A binding site that mixes exposed hydrocarbon with charged side chains poses a chemical problem: a partner must cover the nonpolar patches without stripping nearby polar groups of water and leaving them unpaired. Here the site lay on the helices and a loop of a putative quinol monooxygenase from Rhodobacterales, and the binder was a nanobody. All structures were computer models, and all effects on binding were predicted from them rather than measured.

Target sequence: MADPTVRIEGRLICRDRAQADRIAEFLVEHVRLTRAESACLSFEVTRDPADALVFVVSETFVDAAGFAAHKARMVGTVWAEISEGATRDYVVTGLAPADG

Starting nanobody: QVQLQESGGGLVQAGGSLRLSCAASGRTVSDYIMGWFRQAPGKEREFVATIVGRIVYTYYTDSVKGRFTISRDNAKNTVYLQMNSLKPDDTAVYYCAATDDLGAKLKDPKGYPYWGQGTQVTVSS

Co-folded model of the target and the binder:
């Protein structure tokens, strides 16, 4: 059976310091809420000590449906509002259909 | 469990101001996402403003931006809605709401389990 796991690695790049500080203040809750999702296997977000605007992201979800549910949960939440306009420089693996 | 009680509604002429208060008891407002909603006759309850208790974040529906200000006073365990430049379209029952689910949909009344009784605001021409 093919591994259905979805993996996300990358960087969340904030527009300015005010946005980054607000994200950092809420981050404990965002991580807690995401790790509580049944499909979340791991979820790490760490502010880059070399660049105060950047958060390093590493996530895994059991399958594509779980990752889709994660994205849907966040629409209209505090996280969606405070992270609006930040750049998501992510590489996502495990969503490719049978190499099609 | 938090209990909420609004006050400060009334009749005001267009262009006037009112300040609504939402006094909370049982729990500290800083633990909650606090919101103001309003309901005009024959309409669905609609989102007005929110303040997130643990971070410096407020958010407003477009029609009230620049005119309304949500704030809180933690010592009094109270959330306020300062309403300036009031218009007849602002006429509604205003409700204070709270949720301790920090993942809740901010503009969706269903995300808020705790509600006050409402206070009537009437803006005359």
């Amino acid at each position: 059976m093919a591994d259905p796991t979805v993996r996300i690695e990358g960087r969340l790049i904030c527009r300015d310091r005010a946005q980054a500080d607000r994200i950092a203040e809420f981050l404990v809750e965002h991580v807690r809420l995401t790790r509580a999702e049944s499909a979340c296997l791991s979820f790490e977000v760490t502010r880059d000590p070399a660049d105060a605007l950047v958060f390093v992201v590493s996530e895994t979800f059991v399958d594509a449906a779980g990752f889709a549910a994660h994205k849907a949960r966040m629409v209209g939440t505090v996280w969606a509002e405070i992270s609006e306009g930040a750049t998501r420089d992510y590489v996502v693996t495990g969503l490719a259909p049978a190499d099609g | 469990q938090v209990q909420l009680q609004e006050s400060g509604g009334g009749l005001v002429q267009a262009g006037g101001s009112l300040r609504l208060s939402c006094a909370a008891s049982g729990r500290t407002v800083s633990d909650y996402i606090m919101g103001w909603f309003r309901q005009a006759p024959g309409k669905e309850r609609e989102f007005v403003a929110t303040i997130v208790g643990r971070i410096v974040y407020t958010y407003y529906t477009d029609s009230v931006k620049g005119r309304f200000t949500i704030s809180r006073d933690n010592a009094k365990n109270t959330v306020y809605l300062q309403m300036n430049s009031l218009k007849p379209d602002d006429t509604a029952v205003y409700y204070c709401a709270a949720t301790d689910d920090l993942g809740a949909k901010l503009k969706d009344p269903k995300g808020y389990p705790y509600w006050g009784q409402g206070t009537q605001v009437t803006v005359s021409s």

Nanobody residues are numbered sequentially along the chain. Each variant was built on and compared with the parent sequence, the best design up to that point.

## Variant 1

Tyr59→Thr in the nanobody's CDR2 loop was combined with Gly103→Ile and Leu106→Tyr in CDR3. On the target, Tyr59 had rested against Glu81 and Gly103 had grazed Leu33 and Thr77, while Leu106 had covered Thr77 and Val78 and made a backbone hydrogen bond to Gly76. Relative to the parent, the variant was predicted to bind far more weakly. No reliable pose emerged, so crowding by the larger CDR3 side chains was only a possible explanation.

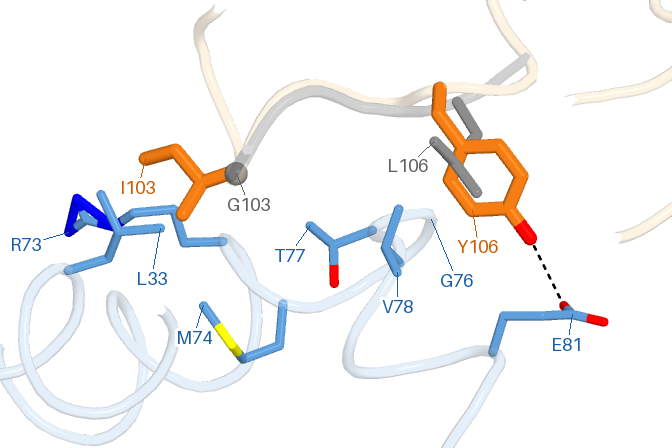
Leu106→Tyr and Gly103→Ile near target Leu33, Thr77 and Val78, with old side chains gray, new ones orange and target residues blue. Only one of the repeated predictions is pictured each time, with dashes for its possible hydrogen bonds; the text goes by what most predictions agree on, which may be fewer bonds.

## Variant 2

Ala104→Pro replaced a CDR3 residue that only brushed target Gly76, Thr77 and Val78. The computed verdict was reduced binding. Proline grazed Thr77 alone, neighboring Lys105 lost its hydrogen bond to target Ala72, and the CDR2 contacts shifted. The rigid ring may have altered the loop's shape.

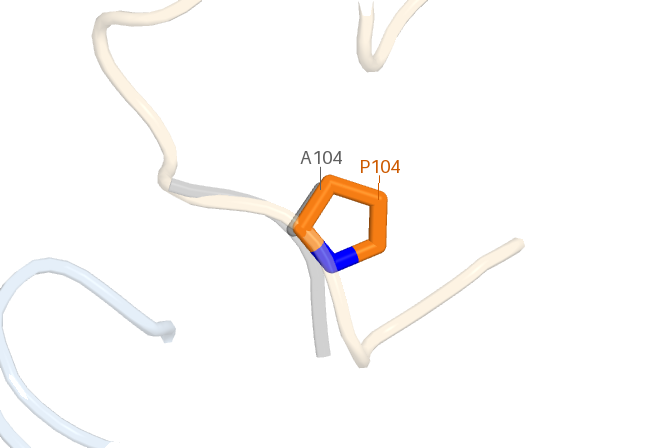
Ala104→Pro, with no target residue close enough to be drawn.

## Variant 3

Tyr57→Arg in CDR2 accompanied Leu102→Asn and Ala104→Ile in CDR3. Tyr57 had lain against target Arg22, Glu81 and Ile82, and Leu102 against Phe26 and Glu29; Ala104 had made only glancing contact. The variant was predicted to be a worse binder than its parent. Asn102 kept leucine's partners and added target Val78, and Ile104 remained peripheral. Arg57 left target Glu81 and Ile82 and sat near Arg15 and Arg22, where charge repulsion plausibly contributed.

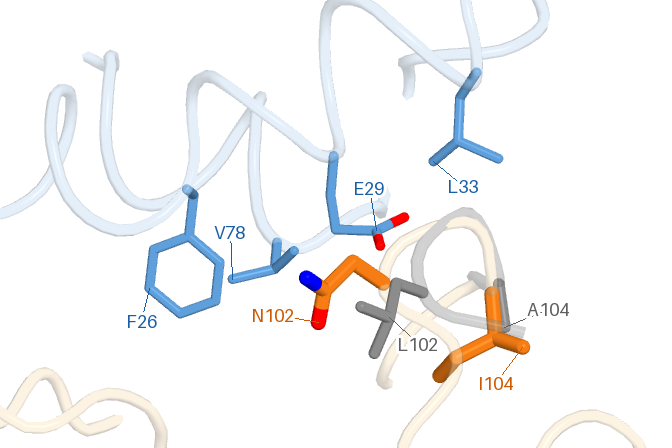
Leu102→Asn and Ala104→Ile with target Phe26, Glu29, Leu33 and Val78.

## Variant 4

Leu102→Glu put a carboxylate where leucine had met target Phe26 and Glu29. Predicted affinity decreased. Glutamate touched the same residues, so the likely cost was a negative charge held beside Glu29 and partly shielded from water.

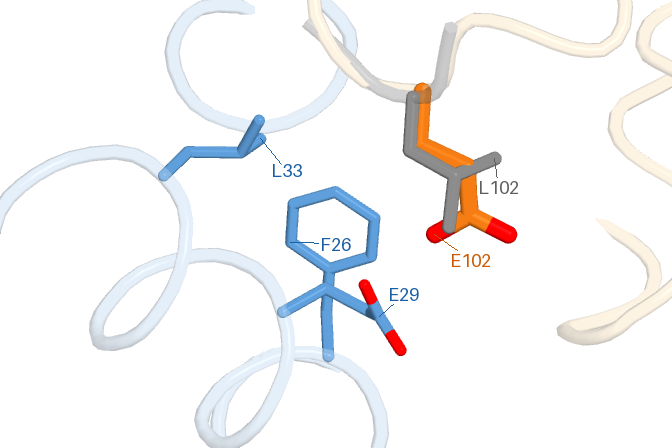
Leu102→Glu beside target Phe26, Glu29 and Leu33.

## Variant 5

Ile55→Ser, Tyr57→Ser and Leu102→Ala shortened the side chains that had covered target Glu25 and Phe26, the Arg22, Glu81 and Ile82 patch, and Phe26 and Glu29, respectively. Against the parent, modelled binding was weaker. Ser55 hydrogen-bonded to target Glu25 and Ser57 to Arg22, while Ala102 retained only Glu29. Exposed hydrogen bonds compete with water, and these apparently did not repay the lost packing.

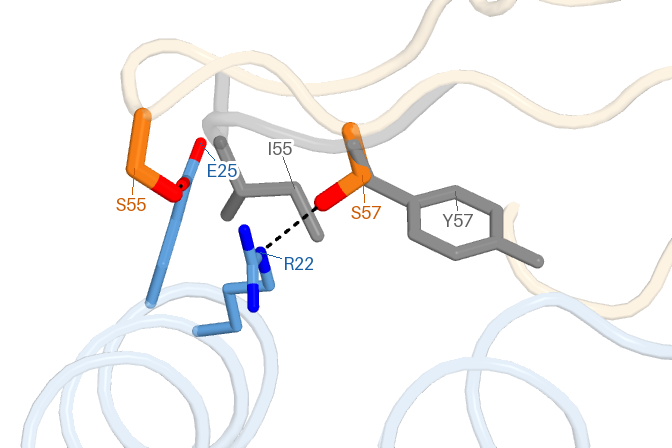
Ile55→Ser and Tyr57→Ser near target Arg22 and Glu25, with the old binder laid onto the new pose.

## Variant 6

Lys105→Leu removed a CDR3 side chain that had hydrogen-bonded to the target backbone at Ala72, Arg73 and Val75 and leaned on Val75 and Gly76. The prediction was reduced binding. Leucine touched only Gly76, and the CDR2 contacts rearranged. Backbone carbonyls at the end of a helix suit an ammonium group, and a hydrocarbon presumably could not replace it.

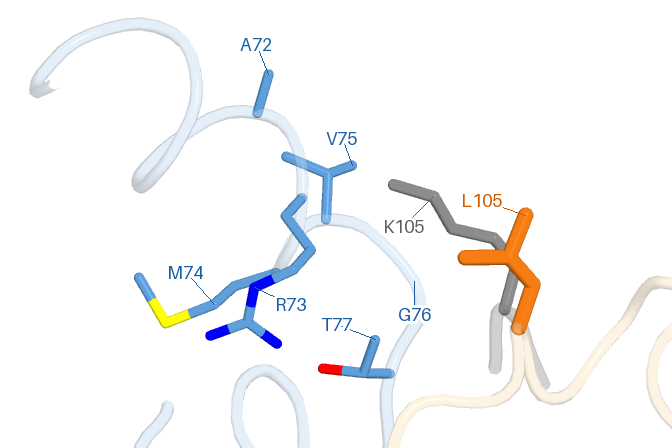
Lys105→Leu against the target segment from Ala72 to Thr77.

## Variant 7

Leu106→Gln made polar the side chain that had covered target Thr77 and Val78. This variant was expected to be a poorer binder than the parent. The backbone hydrogen bond to target Gly76 survived, but the side-chain packing disappeared, as did the contact of nanobody Tyr59 with target Glu81. The backbone bond alone evidently did not account for leucine's contribution.

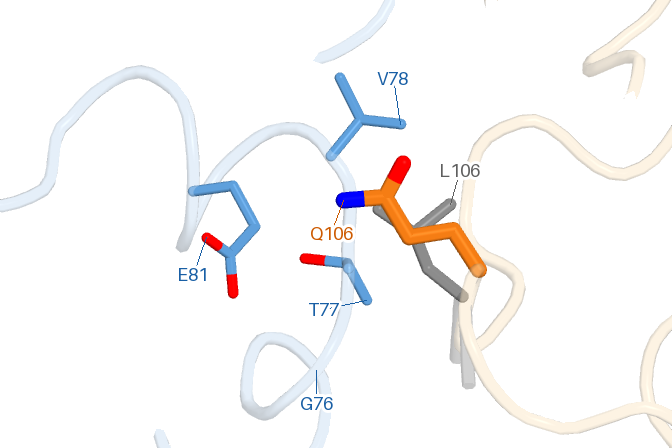
Leu106→Gln near target Gly76, Thr77, Val78 and Glu81.

## Variant 8

Val56→Ile, at a CDR2 position without steady contact, joined Lys105→Tyr and Leu106→Glu, at the positions gripping the target from Ala72 to Val78. Computed affinity fell sharply. The complex could not be modelled with confidence, although losing lysine and leucine together was a plausible cause, since replacing either alone had been unfavorable.

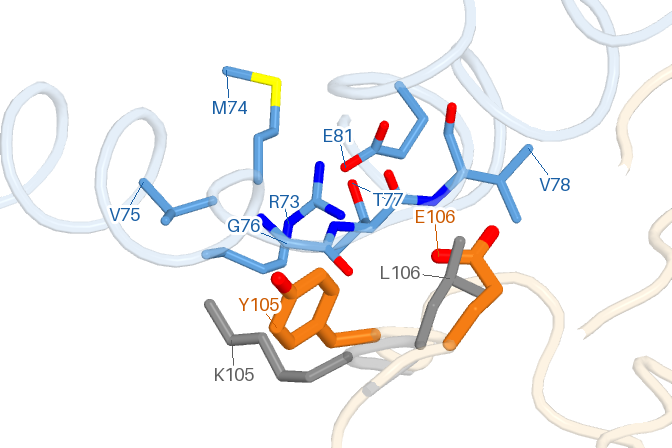
Lys105→Tyr and Leu106→Glu near target Arg73 to Val78, with the variant laid onto the earlier design's pose.

## Variant 9

Tyr59→Ser removed the ring that had rested on target Glu81. Compared with the parent, the variant was predicted to bind more tightly. Serine hydrogen-bonded to Glu81, and in this setting a small donor may have suited the carboxylate better than a ring did. The Ser59 variant became the parent sequence.

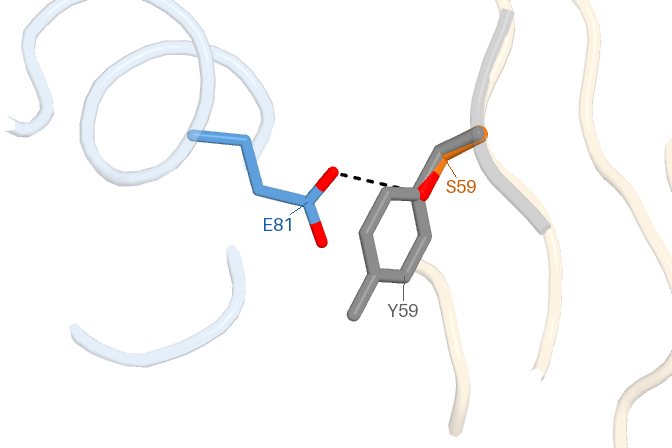
Tyr59→Ser beside target Glu81.

## Variant 10

Asp101→Asn neutralized a CDR3 residue that had no lasting contact with the target. The modelled verdict was essentially unchanged binding. Asparagine just reached target Leu33, and nanobody Lys105 lost its packing against target Gly76. Charge at this peripheral position seemed to matter little, and the parent was retained.

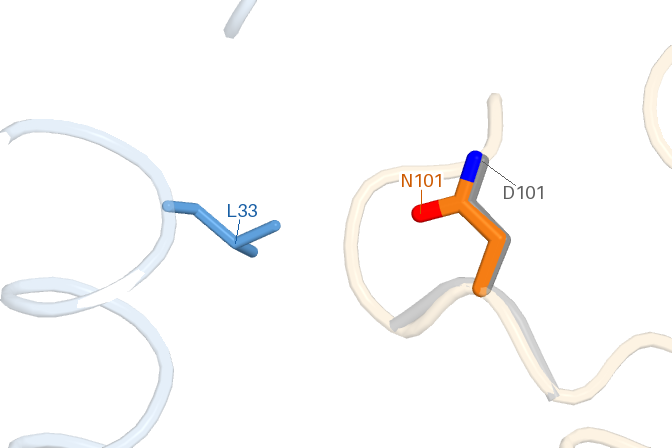
Asp101→Asn near target Leu33.

## Variant 11

Leu102→Gln placed a neutral amide where leucine had touched target Phe26 and Glu29. The variant was predicted to be about as good a binder as the parent, which was kept. Glutamine preserved both contacts. Because it closely matches glutamate in shape, the result suggested that charge, more than polarity, had penalized variant 4.

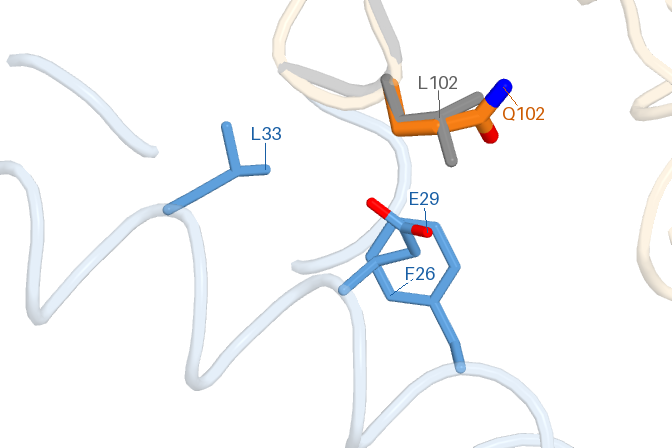
Leu102→Gln beside target Phe26, Glu29 and Leu33.

## Variant 12

Ile33→Leu in CDR1 was combined with Tyr57→Phe and Ser59→Tyr. In this parent, Ile33 had grazed target Val78, Tyr57 had lain against Arg22, Glu81 and Ile82, and both Tyr57 and Ser59 had hydrogen-bonded to Glu81. Predicted affinity was roughly maintained, and the parent stood. The new leucine still grazed Val78, Phe57 met Val78, Glu81 and Ile82, and Tyr59 rested on Glu81. Aromatic packing may have offset the lost hydrogen bonds.

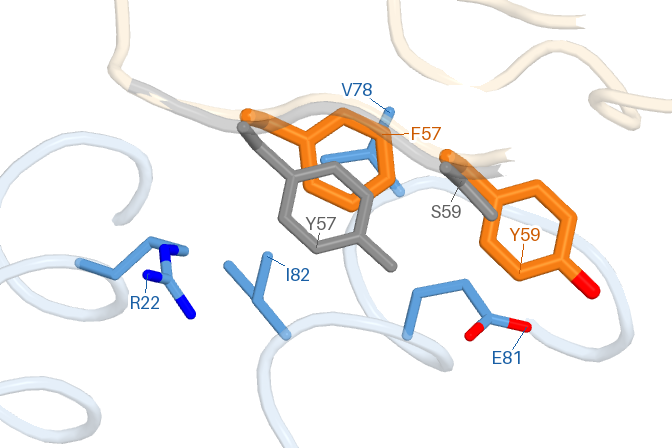
Tyr57→Phe and Ser59→Tyr with target Arg22, Val78, Glu81 and Ile82.

## Variant 13

Val52→Tyr enlarged a CDR2 residue that had touched target Val78, while Tyr57→Phe and Ser59→Tyr again removed the residues hydrogen-bonded to Glu81. Relative to the parent, modelled binding was tighter. Tyr52 reached target Phe26, Phe57 and Tyr59 packed as in variant 12, and nanobody Ile33 settled against target Val78. Pairing Tyr52 with Phe26 was a likely benefit, but the comparison with variant 12 did not isolate it, because position 33 also differed. All three substitutions passed into the new parent sequence.

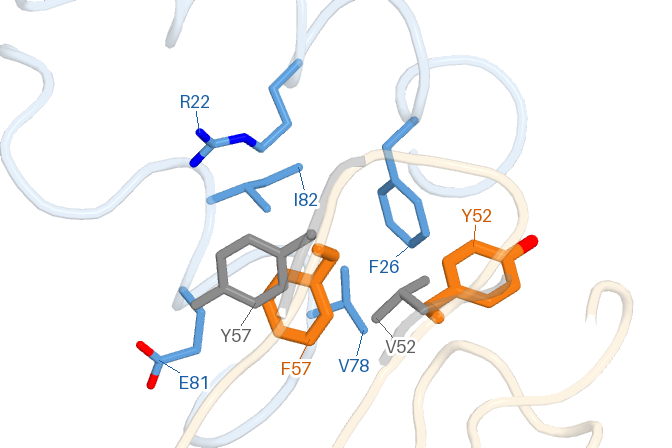
Val52→Tyr and Tyr57→Phe with target Arg22, Phe26, Val78, Glu81 and Ile82.

## Variant 14

Tyr52→Ile, Ile55→Val and Lys105→Arg altered the residues that had met target Phe26, the Glu25 and Phe26 pair, and the backbone of Ala72, Arg73 and Val75, respectively. The computed verdict was greatly reduced binding. Ile52 touched Val78 instead of Phe26, and Val55 kept its partners. Arg105 rested on Gly76 and hydrogen-bonded only to Ala72. Its flat guanidinium group may have fitted the carbonyls poorly, though the lost aromatic contact could also have contributed.

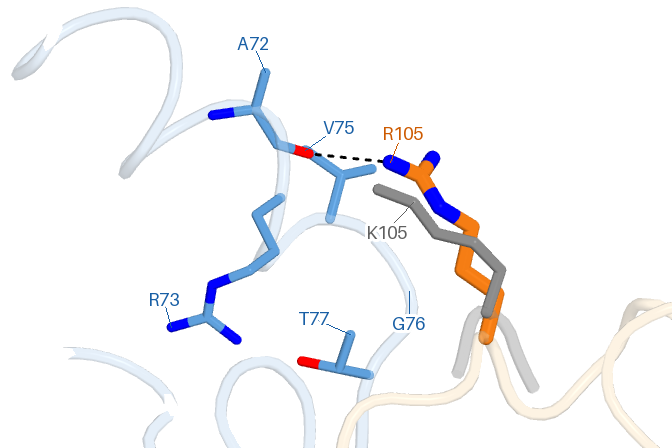
Lys105→Arg beside target Ala72, Arg73, Val75 and Gly76.

## Variant 15

Tyr59→His, Leu102→Ile and Leu106→Lys replaced residues lying, in turn, on target Glu81, on Phe26 and Glu29, and on Thr77 and Val78. The variant was expected to be a worse binder than its parent. All kept their contacts; in addition, His59 hydrogen-bonded to Glu81, Ile102 reached target Leu33, and Lys106 formed a salt bridge with Glu81. However, nanobody Ile55 left target Glu25 and Phe26, and Phe57 left Val78. These losses, or the cost of partly burying lysine, may have outweighed the gains.

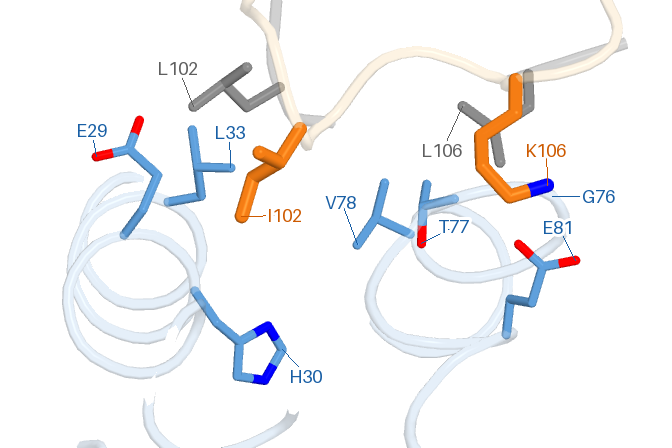
Leu106→Lys and Leu102→Ile with target Glu29, Leu33, Thr77, Val78 and Glu81.

## Variant 16

Tyr52→Ile, Tyr59→Met and Leu106→Arg changed the side chains facing target Phe26, Glu81, and Thr77 with Val78, respectively. Predicted affinity decreased steeply. Ile52 again exchanged Phe26 for Val78, Met59 stayed on Glu81, and Arg106 gave up Thr77 while forming a salt bridge with Glu81. As in variant 14, nanobody Val56 lost a backbone hydrogen bond to target Arg22, and Phe57 slipped off Val78. The shared Tyr52→Ile was therefore a suspect, although never tested alone.

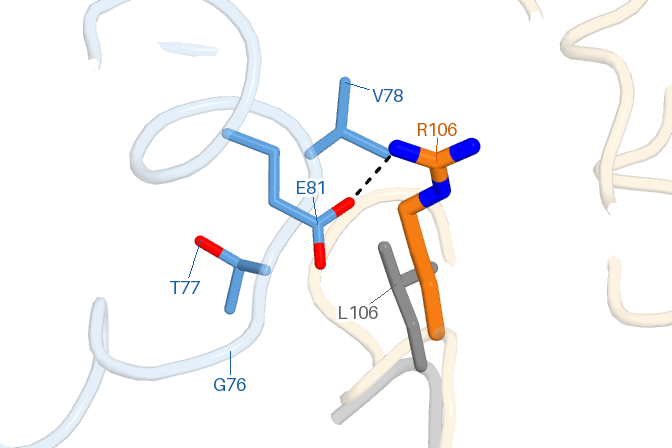
Leu106→Arg near target Gly76, Thr77, Val78 and Glu81.

## Variant 17

Ile55→Arg, Tyr59→Pro and Leu102→Pro replaced residues that had covered, in turn, target Glu25 and Phe26, Glu81, and Phe26 and Glu29. Against the parent, the variant was predicted to bind more weakly. Arg55 left Phe26 for a salt bridge with target Asp21, Pro59 scarcely reached Glu81, and Pro102 added target Leu33. An exposed ion pair probably could not make up for lost packing and any strain from the prolines.

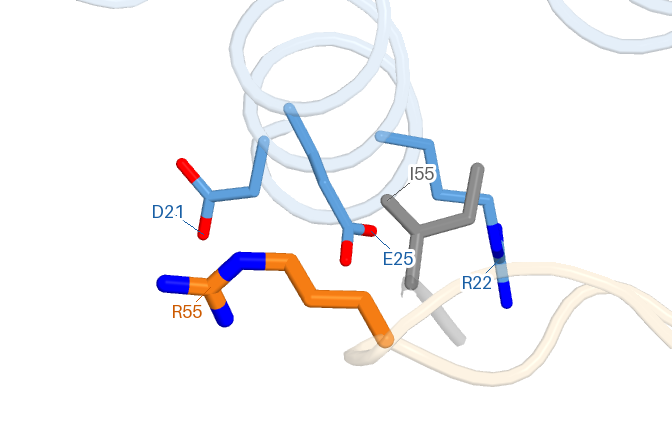
Ile55→Arg near target Asp21, Arg22 and Glu25, with the old binder laid onto the new pose.

## The resulting design

Variant 13 was the best design overall, with a confidently modelled interface and better predicted binding than the starting nanobody. Since position 59 had returned to tyrosine, its net substitutions were Val52→Tyr and Tyr57→Phe.

Final sequence: QVQLQESGGGLVQAGGSLRLSCAASGRTVSDYIMGWFRQAPGKEREFVATIYGRIVFTYYTDSVKGRFTISRDNAKNTVYLQMNSLKPDDTAVYYCAATDDLGAKLKDPKGYPYWGQGTQVTVSS

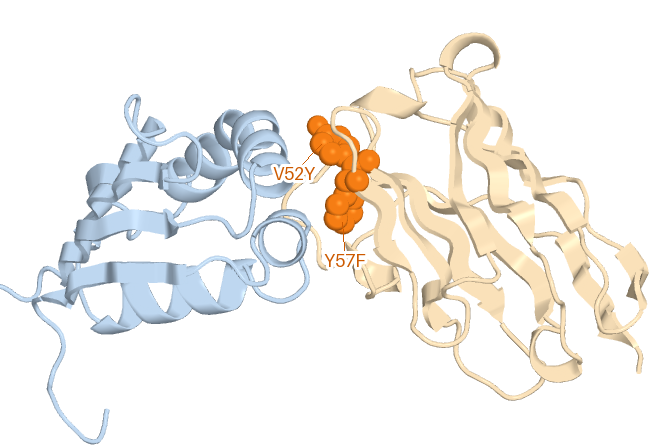
The final complex, with the target pale blue, the binder pale orange and side chains differing from the start as orange spheres.

The predictions favored nonpolar cover for the target's Phe26, Val78 and Ile82. The nanobody supplied it with aromatic rings at positions 52 and 57, supported by isoleucines at 33 and 55. In CDR3, they favored Lys105 as a donor to the backbone of target Ala72, Arg73 and Val75, and Leu106 for covering Thr77 and Val78 while its backbone bonded to Gly76. Position 102 accepted leucine or neutral glutamine, and position 59 could meet target Glu81 with serine or, alongside Tyr52 and Phe57, with tyrosine.

The predictions disfavored negative charge at nanobody position 102, proline at 104, and loss of Lys105 or Leu106. Combinations that put arginine at 57, near the target's own arginines, or traded nonpolar packing for exposed hydrogen bonds and salt bridges also fared poorly.